A surface that mixes aromatic, polar and acidic side chains poses a chemical problem: a binder must cover the greasy parts while offering partners to the polar groups it takes out of water. Here that surface belongs to CutA1, a divalent ion tolerance protein from Alphaproteobacteria, and the binder is a 123-residue nanobody.

Target sequence: MTEDAAMIVIYTTLPSEEDAQKLGSALVEEKLAACVNILPGMVSIYRWQGAVENGNEAVMLVKTRKSLKVQVMREISARHPYTVPAILVFEPSDVAASYLEWLCNQTATSR

Starting nanobody: EVQLLESGGGEVQPGGSLRLSCAASGFTFSNYVMSWYRQAPGKQREWVSVINRNGSTDYAESVKGRFTISRDNAKNTLYLQMSSLRAEDTAVYYCVRQLPEWRLRKGEEGDYWGQGTLVTVKP

All structures and binding effects here come from computation, not measurement. Numbering runs sequentially along each chain, not by an antibody scheme. Residues belong to the binder unless marked as the target's, and CDR1 to CDR3 are its binding loops. Each design edits the incumbent, the best design so far.

## Design 1

Q: The starting nanobody has no reliable pose on the target, so its contacts are unknown. Is Q98W/P100W/W102L, in CDR3, likely to harm binding?

A: Yes, it is predicted to be harmful. The pose remains uncertain, so contacts cannot explain why.

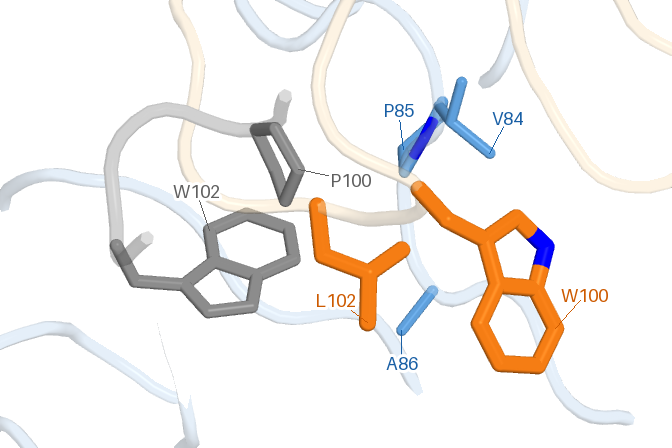
P100W and W102L near target V84, P85 and A86, with the old binder overlaid on the new pose, old side chains gray, new ones orange and target residues blue. The close-ups each come from a single predicted structure, whose polar contacts are dashed; the description keeps to bonds found in a majority of the models.

## Design 2

Q: Is V33K/L99V/R103S, which adds a positive charge to CDR1 and removes one from CDR3, bad news for binding?

A: Yes, predicted binding suffers, again without a dependable pose to interpret.

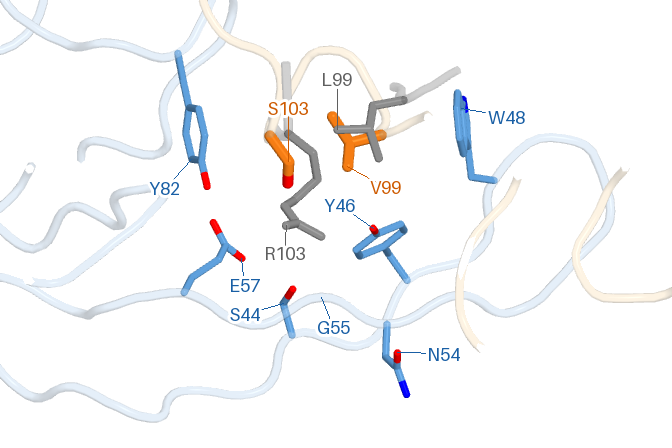
R103S and L99V with target Y46, W48, E57 and Y82.

## Design 3

Q: Would you expect R53K/R103Q, which replaces arginines in CDR2 and CDR3, to destabilise the complex?

A: Yes, the modelled complex is less stable. Its contacts remain unresolved.

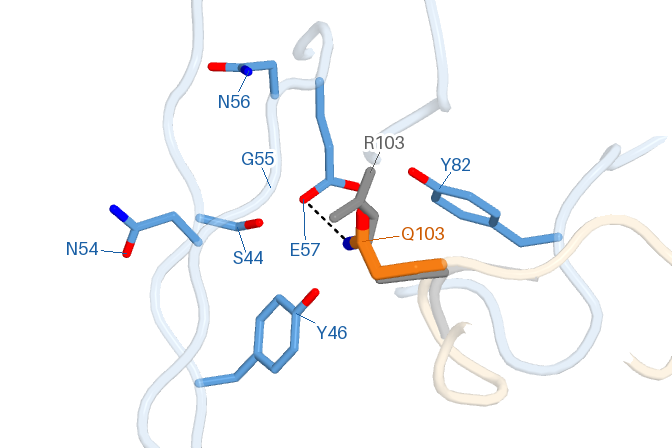
R103Q with target S44, Y46, E57 and Y82.

## Design 4

Q: Following W102I/R103V/L104W, which makes this stretch of CDR3 wholly hydrophobic, how does binding compare with the incumbent's?

A: It is predicted to be worse, and no trustworthy pose supplies a reason.

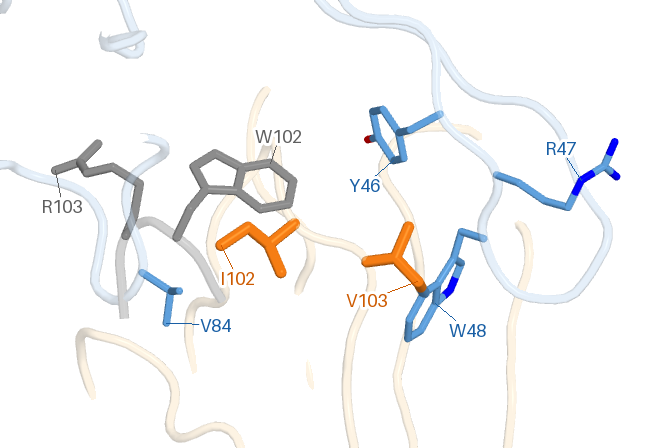
R103V and W102I near target Y46, W48 and V84, with the old binder overlaid on the new pose.

## Design 5

Q: Could P100L/R105T, which removes a rigid proline and a charge from CDR3, boost binding?

A: No, computed binding falls, and the nanobody's placement stays uncertain.

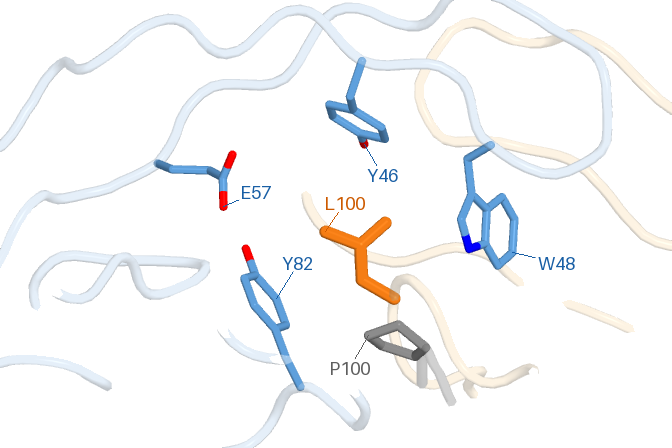
P100L near target Y46 and W48, with the old binder overlaid on the new pose.

## Design 6

Q: Should we worry that S56L/Q98R, in CDR2 and CDR3, might wreck binding?

A: No, predicted binding is about the same, still without a reliable pose. The starting nanobody remains the incumbent.

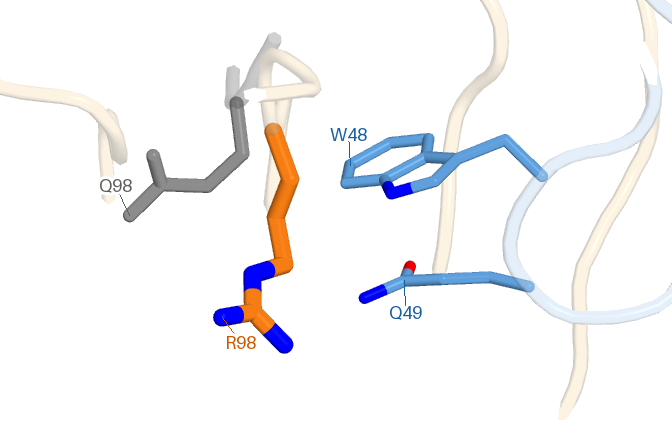
Q98R with target W48 and Q49.

## Design 7

Q: Is S56G/L99V, which shrinks a residue in each of CDR2 and CDR3, likely to be harmful?

A: No, it is predicted to be beneficial and becomes the incumbent. A credible pose now appears, although G56 makes no lasting contact and V99 only grazes target W48. The benefit may therefore be indirect, through the shapes the loops can adopt.

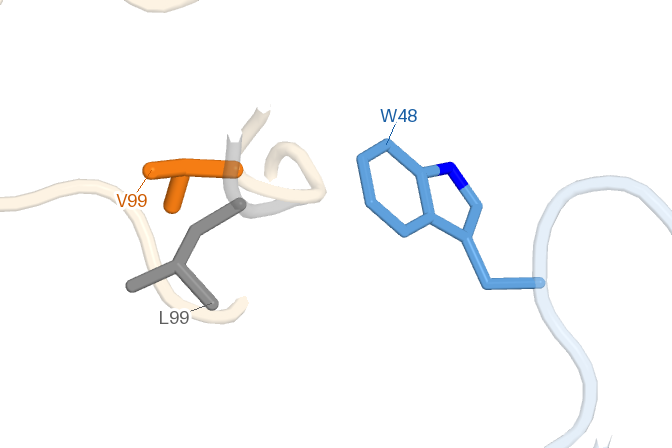
L99V with target W48.

## Design 8

Q: In CDR3, P100 now rests against target Y46 and W48, while R105 contacts target P15 and forms a salt bridge with target D19. Is P100L/R105T bad news in this background?

A: Yes, predicted binding suffers greatly, and the pose becomes uncertain again. Losing proline's fit against the aromatic rings, the charge pair, or both could be responsible.

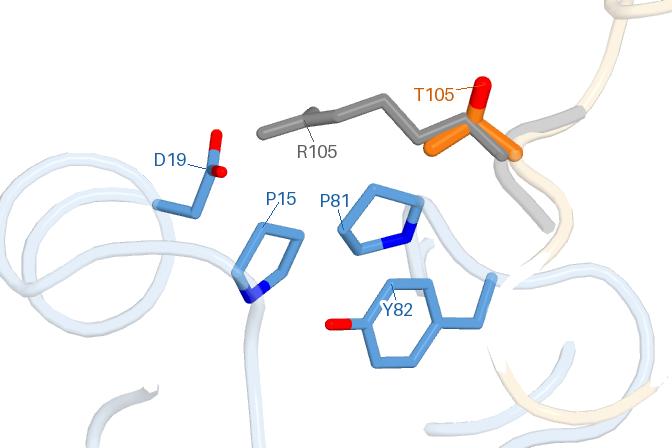
R105T with target P15, D19, P81 and Y82.

## Design 9

Q: In CDR3, Q98 lies against target W48, and E101 contacts target V84 and makes a backbone hydrogen bond to target T83. Would you expect Q98S/E101P to destabilise the complex?

A: No, predicted stability is about level, and the incumbent stays. The old contacts persist, S98 adds a hydrogen bond to target Q49, P101 reaches target W48, and R103 meets target Y46. Extra contacts alone do not guarantee an improvement.

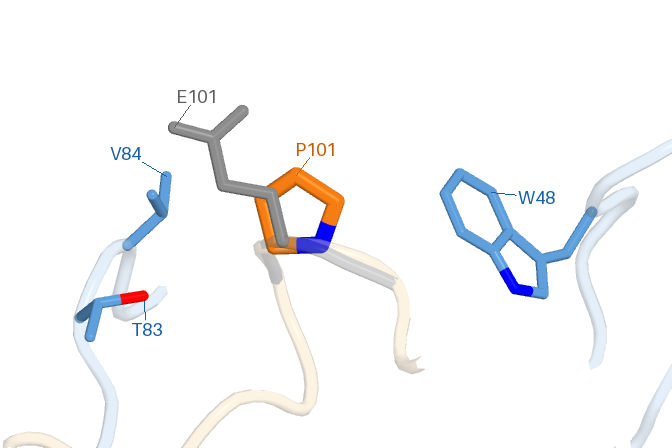
E101P with target W48, T83 and V84.

## Design 10

Q: D58 in CDR2 sits against target G50, and E101 still engages target T83 and V84. Following D58N/E101L, how does binding compare?

A: It is predicted to be better, and both edits carry forward. N58 hydrogen-bonds to the backbone of target Q49. L101 keeps the contact with target V84 but loses the bond to target T83. Leucine plausibly suits a valine neighbour better than glutamate does, and shedding negative charges may help at an acidic site. Neither edit is tested alone.

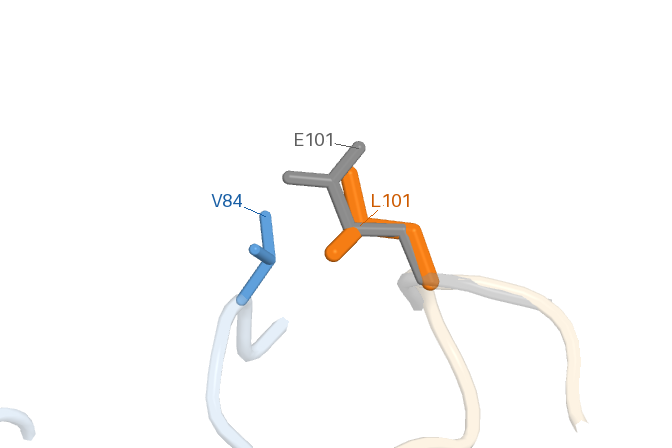
E101L with target V84.

## Design 11

Q: Binder N54 in CDR2 brushes target E53 and N54. Q98 contacts target W48 and now hydrogen-bonds to target Q49, while V99 grazes target W48. Could N54D/Q98R/V99L boost binding?

A: No, computed binding is reduced. D54 hydrogen-bonds to target N54, R98 lies against target Q49, and L99 scarcely reaches target W48. V33 gains contact with target E53, and S35 and Y37 bond to target Q49, but N58 loses its bond there. The interactions lost at 58 and 98, or a new acid near target E53, may outweigh the gains.

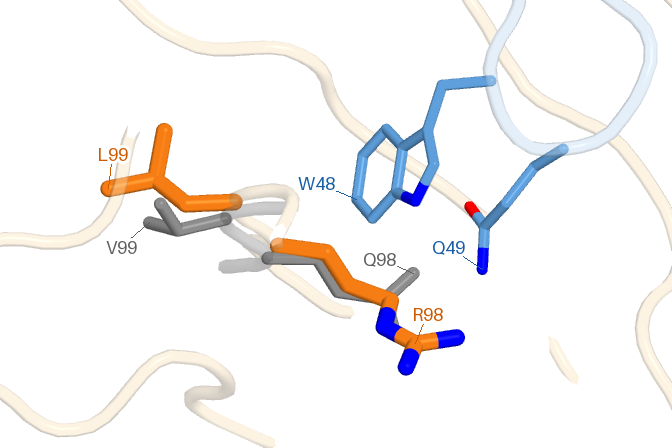
Q98R and V99L with target W48 and Q49.

## Design 12

Q: Binder N54 only skims target E53 and N54, while W102 in CDR3 spans target Y46 and W48. Should we worry that N54F/W102F might hurt binding?

A: Yes, binding is predicted to worsen. F54 rests on target N54, and F102 keeps only target Y46. The hydrogen bond from N58 shifts from the backbone of target Q49 to that of target G50, and R103 bonds to target S44. Bulk at 54 may displace CDR2, or the smaller ring at 102 may give up useful packing.

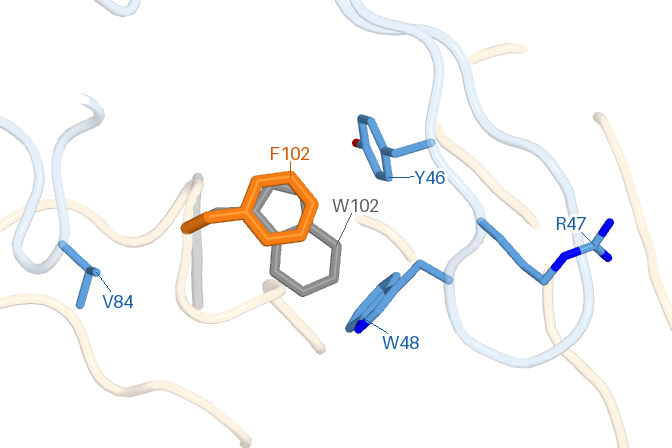
W102F with target Y46, W48 and V84.

## Design 13

Q: V33 in CDR1 and Q98 both touch target W48, and Q98 also bonds to target Q49. D111 in CDR3 has no lasting contact. Is V33P/Q98S/D111S likely to be harmful?

A: No, the predicted effect is beneficial, and this becomes the incumbent. P33 fits against target W48 and E53, S98 makes a backbone hydrogen bond to target W48, and S111 stays unengaged. S35 in CDR1 and framework residues Y37 and W47 all gain hydrogen bonds to target Q49. Compact residues at 33 and 98 may let that glutamine settle against the framework, although Q98S brings no clear gain alongside E101P in design 9.

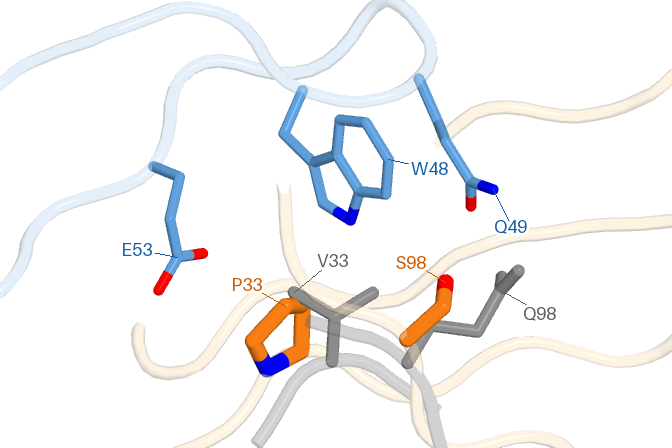
V33P and Q98S with target W48, Q49 and E53.

## Design 14

Q: P100 lies against target Y46 and W48. R103 hydrogen-bonds to target Y46 and Y82 and runs alongside target Y46 and E57. Is P100W/R103F bad news?

A: Yes, predicted binding drops sharply. W100 touches the same rings, and F103 contacts target Y46, G55 and E57, without arginine's hydrogen bonds. W102 trades target Y46 for target V84, and P33 loses target E53. The missing bonds, crowding by large rings, or both probably spoil the fit.

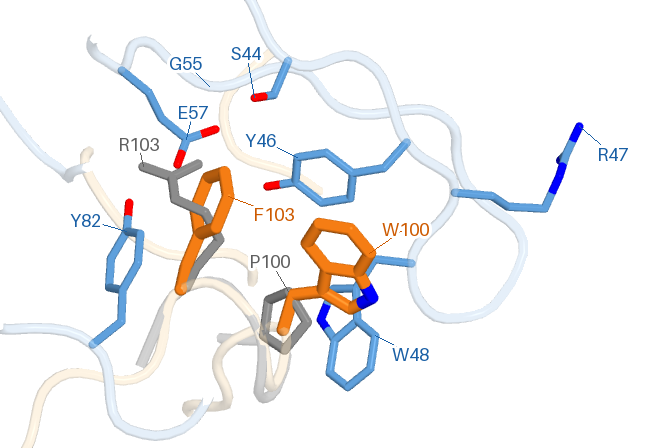
R103F and P100W with target Y46, W48, G55, E57 and Y82.

## Design 15

Q: Binder N54 now leans on target N54, W102 touches only target Y46, and E109 in CDR3 has no regular partner on the target. Would you expect N54G/W102F/E109Q to destabilise the complex?

A: No, the modelled complex is stabilised, and these edits carry forward. G54 just brushes target E53, F102 retains target Y46, and Q109 remains unengaged, so contacts do not explain the gain. W102F also appears in design 12, which suggests that its accompanying edits or the changed background make the difference.

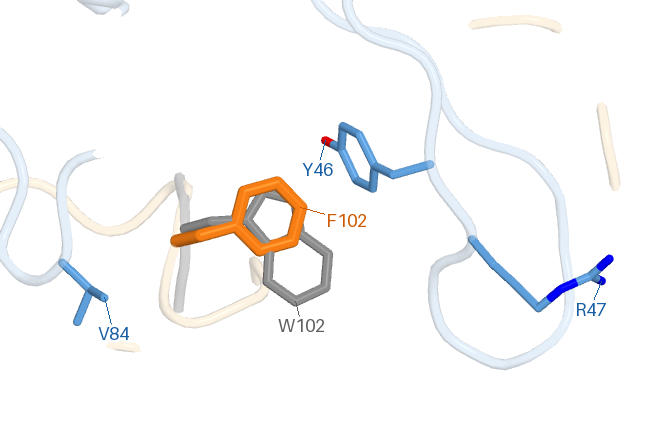
W102F with target Y46, R47 and V84.

## Design 16

Q: P33 contacts target W48 and E53, G56 lightly touches target A51, and G110 in CDR3 makes no lasting contact. Following P33L/G56S/G110P, how does binding compare?

A: It is predicted to be far worse. L33 touches target W48, Q49 and E53, while S56 and P110 hold no contacts. N58 gains a bond to the backbone of target G50, but S35 and W47 lose their bonds to target Q49, and W47 its packing too. Leucine may push that glutamine out of place, though replacing the glycines could also strain the loops.

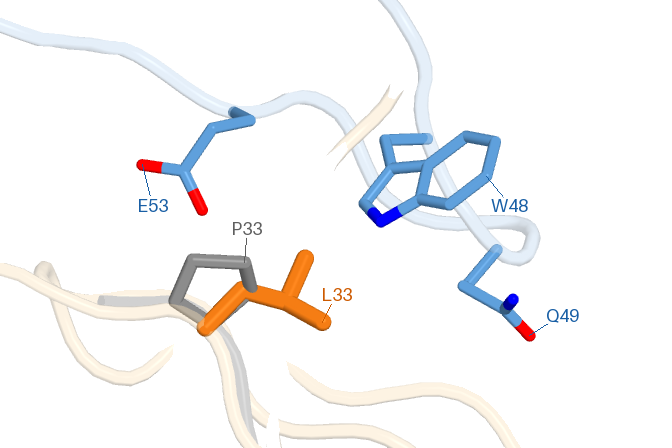
P33L with target W48, Q49 and E53.

## What this target wants

The best overall is design 15, predicted to bind far better than the start, with a confidently modelled interface. It carries V33P/N54G/S56G/D58N/Q98S/L99V/E101L/W102F/E109Q/D111S.

Final sequence: EVQLLESGGGEVQPGGSLRLSCAASGFTFSNYPMSWYRQAPGKQREWVSVINRGGGTNYAESVKGRFTISRDNAKNTLYLQMSSLRAEDTAVYYCVRSVPLFRLRKGEQGSYWGQGTLVTVKP

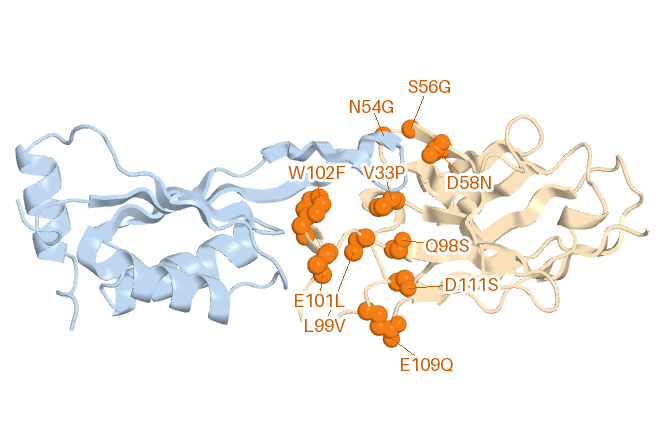
The final complex, with the target pale blue, the binder pale orange and side chains that differ from the start as orange spheres.

The predictions favor compact residues around target W48 (P33, S98 and P100) and hydrogen-bonding partners for target Q49 (S35, Y37, W47 and N58). In CDR2, N52 and R53 engage the strand from target A51 to N54, with glycines nearby at binder positions 54 and 56.

In CDR3, they favor a hydrophobic L101 against target V84, an aromatic residue at 102 against target Y46, and arginines at 103, beside target Y46 and E57, and at 105, paired with target D19. L104 bonds through its backbone to target T83, and K106 to the backbone of target S77, A78, H80 and P81.

Because edits always come in groups, single-position advice remains an inference. With that caution, the predictions favor fewer acidic loop residues and argue against adding bulk at 33, 54 or 100, removing R103 or R105, or disturbing the hydrogen bonds around target Q49.